Mutating a minibinder against bacterial acylphosphatase

The starting design was an 88-residue minibinder that sat on a bacterial acylphosphatase mainly through its second and third helices.

Target: MDDSQERQQWAQVHVRVDGRVQGVGFRWFTRERALTLGLTGYVRNLPDGAVETVAEGPTAALDEFVSHVHHGPPMSRVLSCQASTPVPPTGEYDDFDIRH

Starting design: SPANAIIRRLFSRLSPKNRRIIRNALEYAESKDEDDDDYRDLLAFFRFLAREAEGEGEGEEEFEEALEGFEFDKEGLRFLLSLVRQDQ

Binder residues Ala25, Tyr28, Ala29, Leu42 and Phe45 gathered around the target's Trp28, which lay in a helix. Nearby, the binder's Asp38 and Asp41 paired with target Arg27, and its Lys32 with target Asp97. All structures and outcomes here were computed, and none has been tested experimentally. Each mutant was built on the working design, the best so far, and compared with it.

1. Glu34Met, in the loop between the binder's second and third helices, ranked far better. The glutamate had hydrogen-bonded to target His100, whereas the methionine lay against target Trp28. A flexible, nonpolar side chain probably gained more by covering that ring than the polar contact had offered. This mutant became the working design.

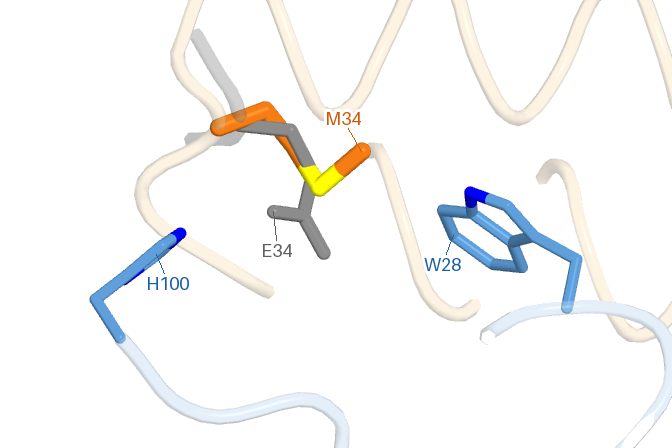
Glu34Met with target Trp28 and His100, showing the old side chain in gray, the new one in orange and target residues in blue. Throughout, dashed lines are the polar contacts of just the one model drawn; the text goes by what most predictions agree on, which may be fewer bonds.

2. Asp37Gly, in the third helix, left the ranking essentially unchanged. The aspartate had hydrogen-bonded to target Arg27 through its backbone, and the glycine only grazed that residue. The contact appeared dispensable, and the working design stayed.

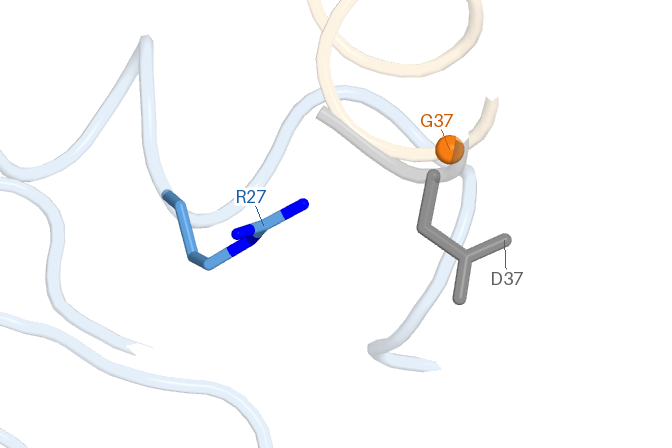
Asp37Gly beside target Arg27.

3. Asp38Ser+Ala44Gly+Phe48Gly, all in the third helix, performed about as well in silico and was not adopted. Serine kept the backbone hydrogen bond to target Trp28, but traded the salt bridge with target Arg27 for a hydrogen bond and let go of His100. The glycines gave up most of the packing around the target's Val24, Phe29 and Pro74. New contacts may have compensated: binder Asp37 paired with Arg27, and binder Glu52 settled against Pro74.

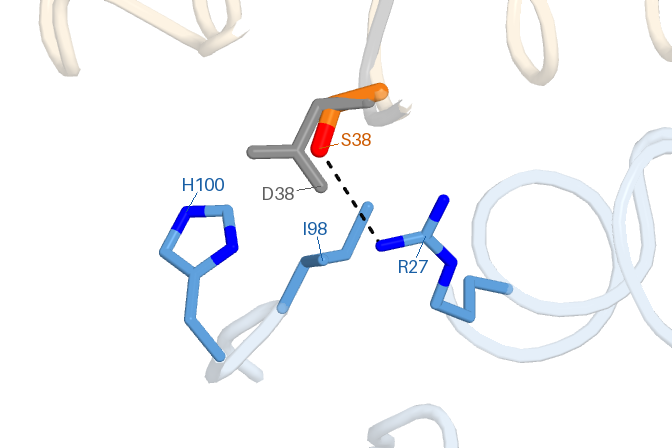
Asp38Ser with target Arg27, Ile98 and His100.

4. Leu10Glu+Lys17Arg+Ala53Asp, spread over the first three helices, ranked better. Only position 17 gained a lasting contact, as arginine formed a salt bridge with target Glu32, though close to the like charge of target Arg33. Elsewhere, binder Met34 reached target Ile98 and binder Arg47 rested on target Met75, while binder Asn24 lost a hydrogen bond to target Arg31. No single mutation could be credited, and all three entered the working design.

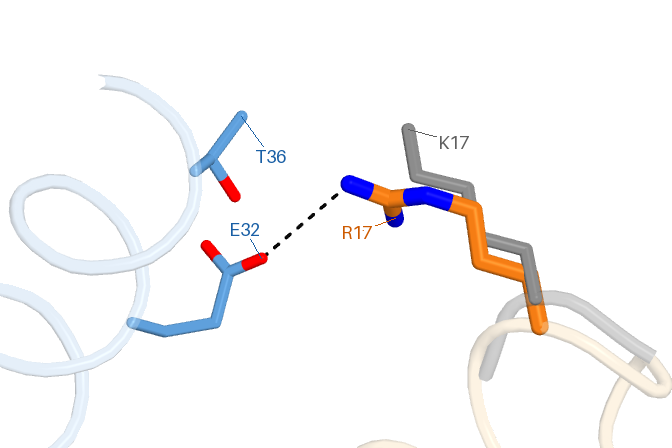
Lys17Arg with target Glu32 and Thr36.

5. Asp35Glu, in the loop beside Met34, made no real difference to the ranking. Neither acid engaged the target consistently, so the extra length apparently had nothing to offer. It was not kept.

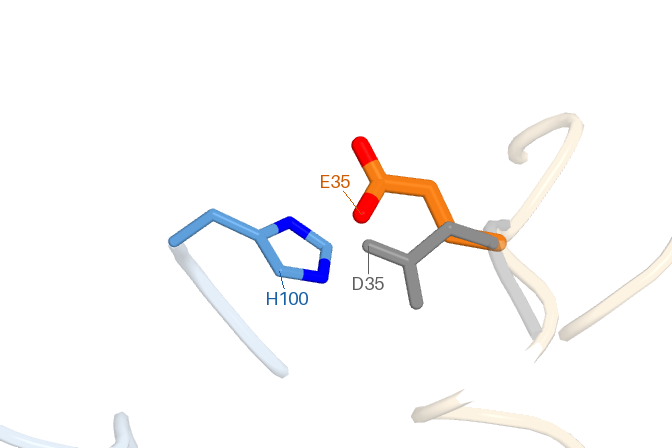
Asp35Glu near target His100.

6. Ala25Asp, in the second helix, was predicted to leave the complex about as stable. Aspartate still leaned on target Trp28 and added a salt bridge with target Arg31, while binder Arg47 left target Met75. The cost of stripping water from the charge may have cancelled the new pairing. Alanine stayed.

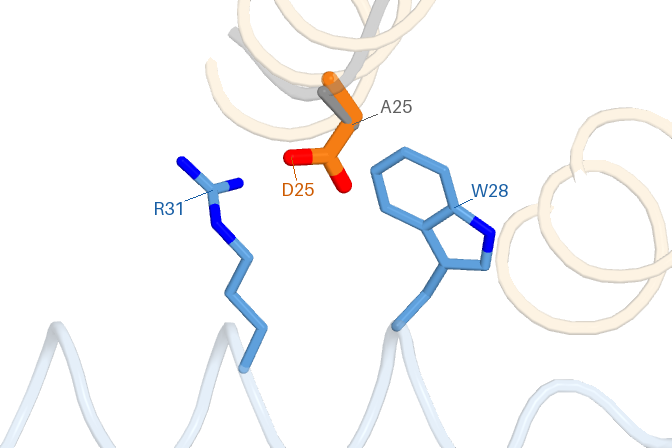
Ala25Asp with target Trp28 and Arg31.

7. Leu42Pro, in the third helix, was predicted to destabilize the complex severely. Leucine had pressed against target Trp28, and the mutant could not be placed reliably on the target. Proline lacks the backbone amide hydrogen that a helix needs, so it probably distorted this helix as well as removing the leucine's packing.

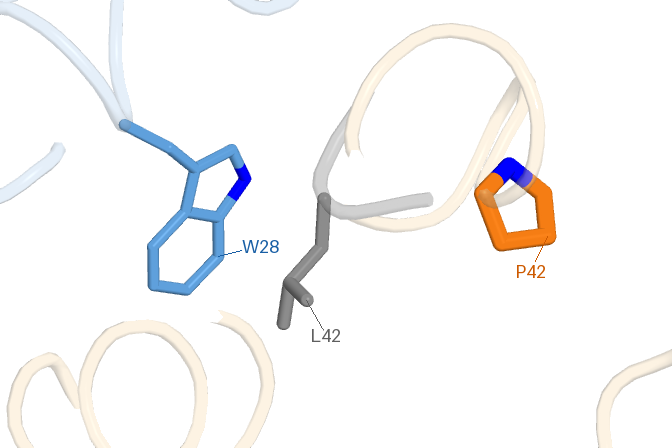
Leu42Pro near target Trp28, with the mutant overlaid on the earlier pose.

8. Ala3Leu+Leu67Glu+Asp87Ala, in the first helix, fourth helix and tail, underperformed in silico. None of these positions held the target before or after, and the only interface loss was binder Arg47 against target Met75. The contacts did little to explain the result, although a charge replacing Leu67 might have unsettled the binder's fold.

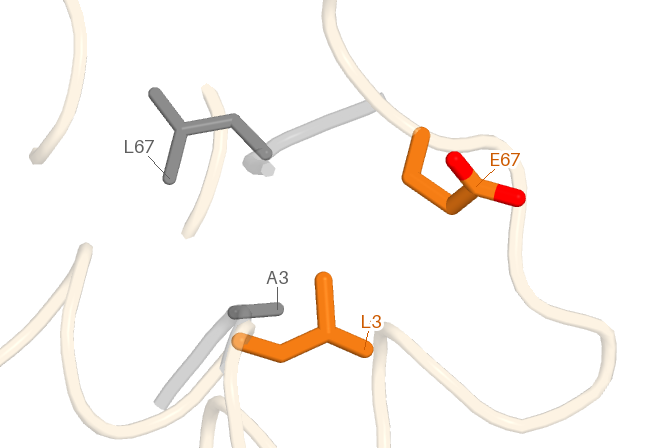
Leu67Glu and Ala3Leu, with the old binder overlaid on the new pose and no target residue near enough to draw.

9. Arg17Ser, in the second helix, ranked level with the working design, which kept its arginine. Serine lost the salt bridge with target Glu32, but also escaped the nearby positive charge of target Arg33. The effects may have offset each other, and the result cast doubt on that bridge as the source of mutant 4's gain.

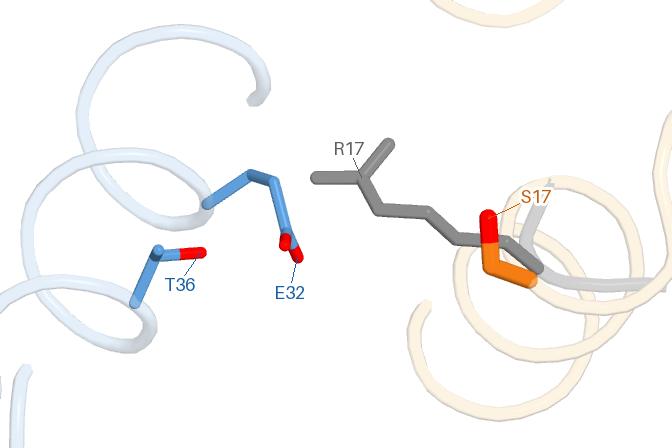
Arg17Ser with target Glu32 and Thr36.

10. Tyr28Ile+Asp38Glu+Asp41Asn, across the second and third helices, was expected to be a much weaker binder. Isoleucine still touched target Trp28, but lost the tyrosine's packing on target Arg31 and its hydrogen bonds to target Asp97 and the Ile98 backbone. Glu38 retained only the salt bridge with target Arg27. Asn41 held on to the target backbone at Val24 and Gly25 but, being neutral, gave up its own bridge to Arg27. The blame could not be divided among them.

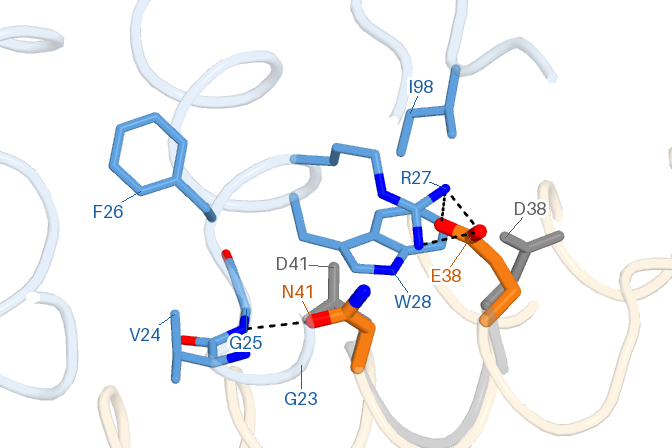
Asp41Asn and Asp38Glu with the target stretch from Gly23 to Trp28, and Ile98.

11. Asp38Trp, in the third helix, ranked far worse. The aspartate had engaged the target's Arg27, Trp28 and His100, while tryptophan found no lasting partner. The binder shifted, pulling its Arg17 off target Glu32 and its Met34 off target Ile98. Since serine had been tolerated here in mutant 3, bulk seemed a likelier cause than lost charge alone.

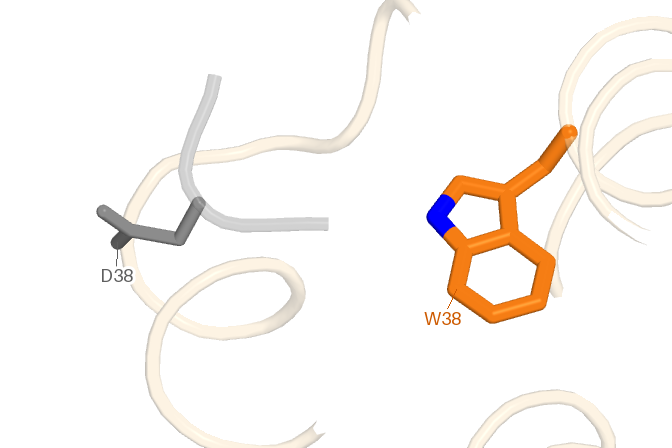
Asp38Trp, with the old binder overlaid on the new pose and no target residue within drawing range.

12. Ile21Phe+Tyr28Phe+Leu42Gln, in the second and third helices, underperformed badly in silico. No dependable pose emerged, so the reasons could only be inferred. Position 21 grew bulkier against target Glu32, position 28 lost its hydrogen-bonding hydroxyl, and position 42 turned polar beside target Trp28. Any of these could have contributed.

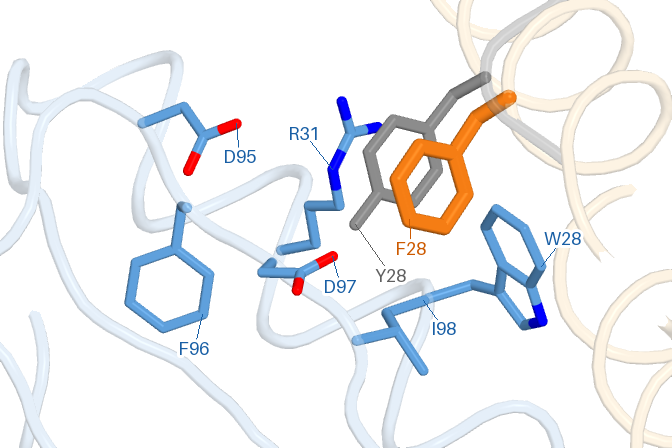
Tyr28Phe with target Trp28, Arg31, Asp97 and Ile98.

13. Arg17Tyr+Tyr28Phe+Phe45Ser, in the same two helices, was predicted to be strongly destabilizing to the complex. Its placement was again uncertain. Binder Phe45 had spanned the target's Trp28, Phe29 and Glu32, a surface too broad for serine to cover. Tyr28Phe recurred, but always alongside other mutations, so the hydroxyl's own value remained unsettled.

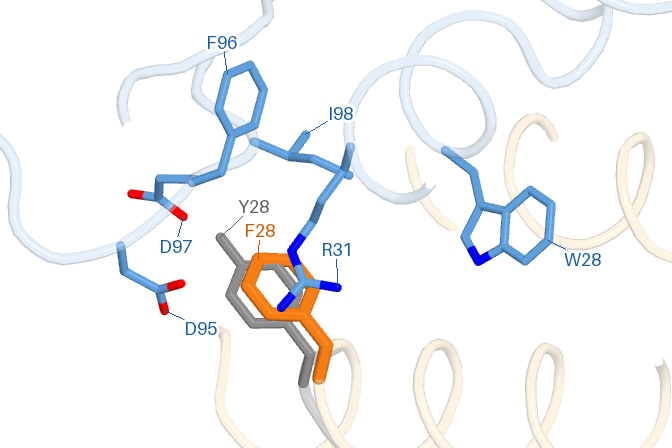
Tyr28Phe among target Trp28, Arg31 and the stretch from Asp95 to Ile98.

14. Phe63Glu, in the fourth helix, ranked worse. Neither side chain had a regular partner on the target. Yet binder Met34 left target Ile98 and binder Arg47 left target Met75, although binder Asp41 gained a hydrogen bond to the target's Gly23 backbone. The phenylalanine may have supported the fold that positioned the binding helices.

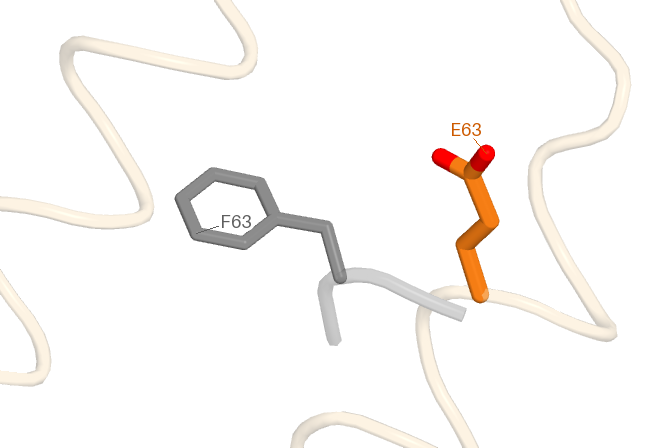
Phe63Glu, with the old binder overlaid on the new pose and the target too distant to draw.

15. Ile21Gln+Met34Val+Asp41Glu, in the two binding helices and their connecting loop, was expected to bind far more weakly. Glutamine added a hydrogen bond to target Glu32, but the short valine reached neither Trp28 nor Ile98 on the target. Glu41 kept the bridge to target Arg27, yet left Trp28 and swapped the backbone hydrogen bonds at Val24 and Gly25 for Gly23. Side-chain length plausibly mattered at both 34 and 41, though neither mutation was tested alone.

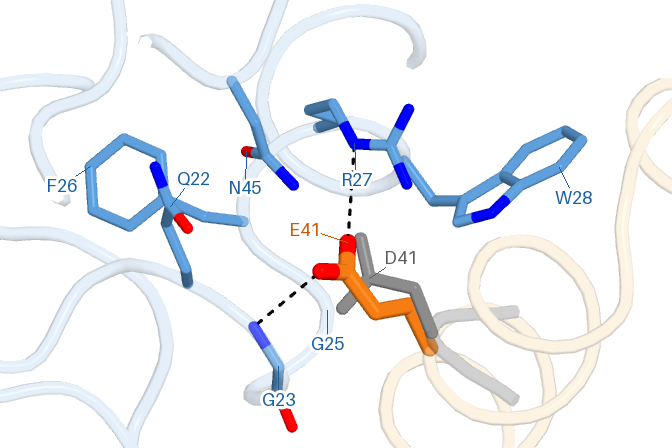
Asp41Glu with target Gly23, Gly25, Arg27 and Trp28.

16. Arg17Asn+Ala29Arg+Phe45Tyr, in the second and third helices, fell far down the ranking. Asparagine lost the bridge to target Glu32, a loss tolerated in mutant 9. Arginine merely brushed target Trp28, where alanine had fitted, and tyrosine kept the target's Trp28 and Phe29 but left Glu32. Binder Met34 and Arg47 also lost their hold on target Ile98 and Met75, respectively. Crowding around Trp28 was one possible cause, and new backbone hydrogen bonds elsewhere did not rescue the mutant.

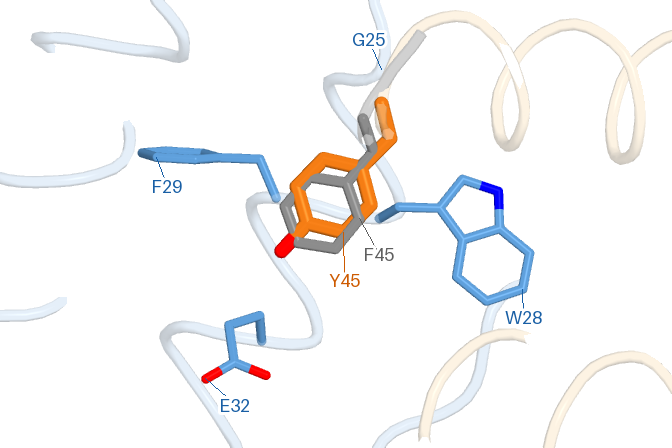
Phe45Tyr with target Gly25, Trp28, Phe29 and Glu32.

17. Arg51Gln, in the third helix, neither outperformed nor underperformed in silico. Neither residue stayed in touch with the target, so the charge seemed unimportant, and the working design stood.

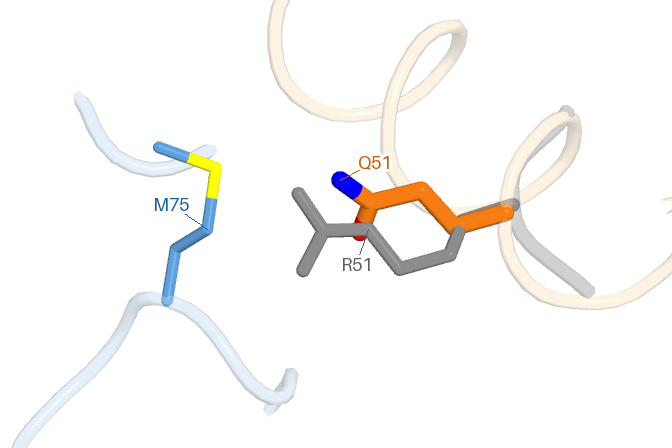
Arg51Gln near target Met75.

The best design overall was mutant 4, carrying Leu10Glu+Lys17Arg+Glu34Met+Ala53Asp. It ranked far better than the start, with a confidently predicted interface.

Final design: SPANAIIRREFSRLSPRNRRIIRNALEYAESKDMDDDDYRDLLAFFRFLAREDEGEGEGEEEFEEALEGFEFDKEGLRFLLSLVRQDQ

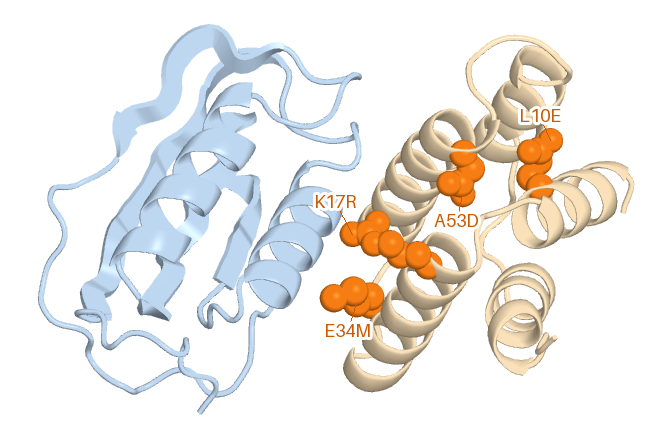
The final complex, with the target in pale blue, the binder in pale orange and side chains that differ from the start as orange spheres.

Above all, the predictions favored nonpolar cover for the target's Trp28: a long methionine at binder position 34, leucine at 42, phenylalanine at 45 and a small residue at 29. They also favored tyrosine at 28, bridging to the target's Asp97 and Ile98, and aspartate at 41, reaching both target Arg27 and the Val24 and Gly25 backbone. The evidence for 28, 29, 41 and 45 came only from combined mutations. Position 38 suited a small polar side chain, while extra salt bridges from 17 or 25 brought no clear benefit. The things to avoid were bulk at 38, proline in the third helix, and charges replacing hydrophobic residues in the fourth helix, even away from the target.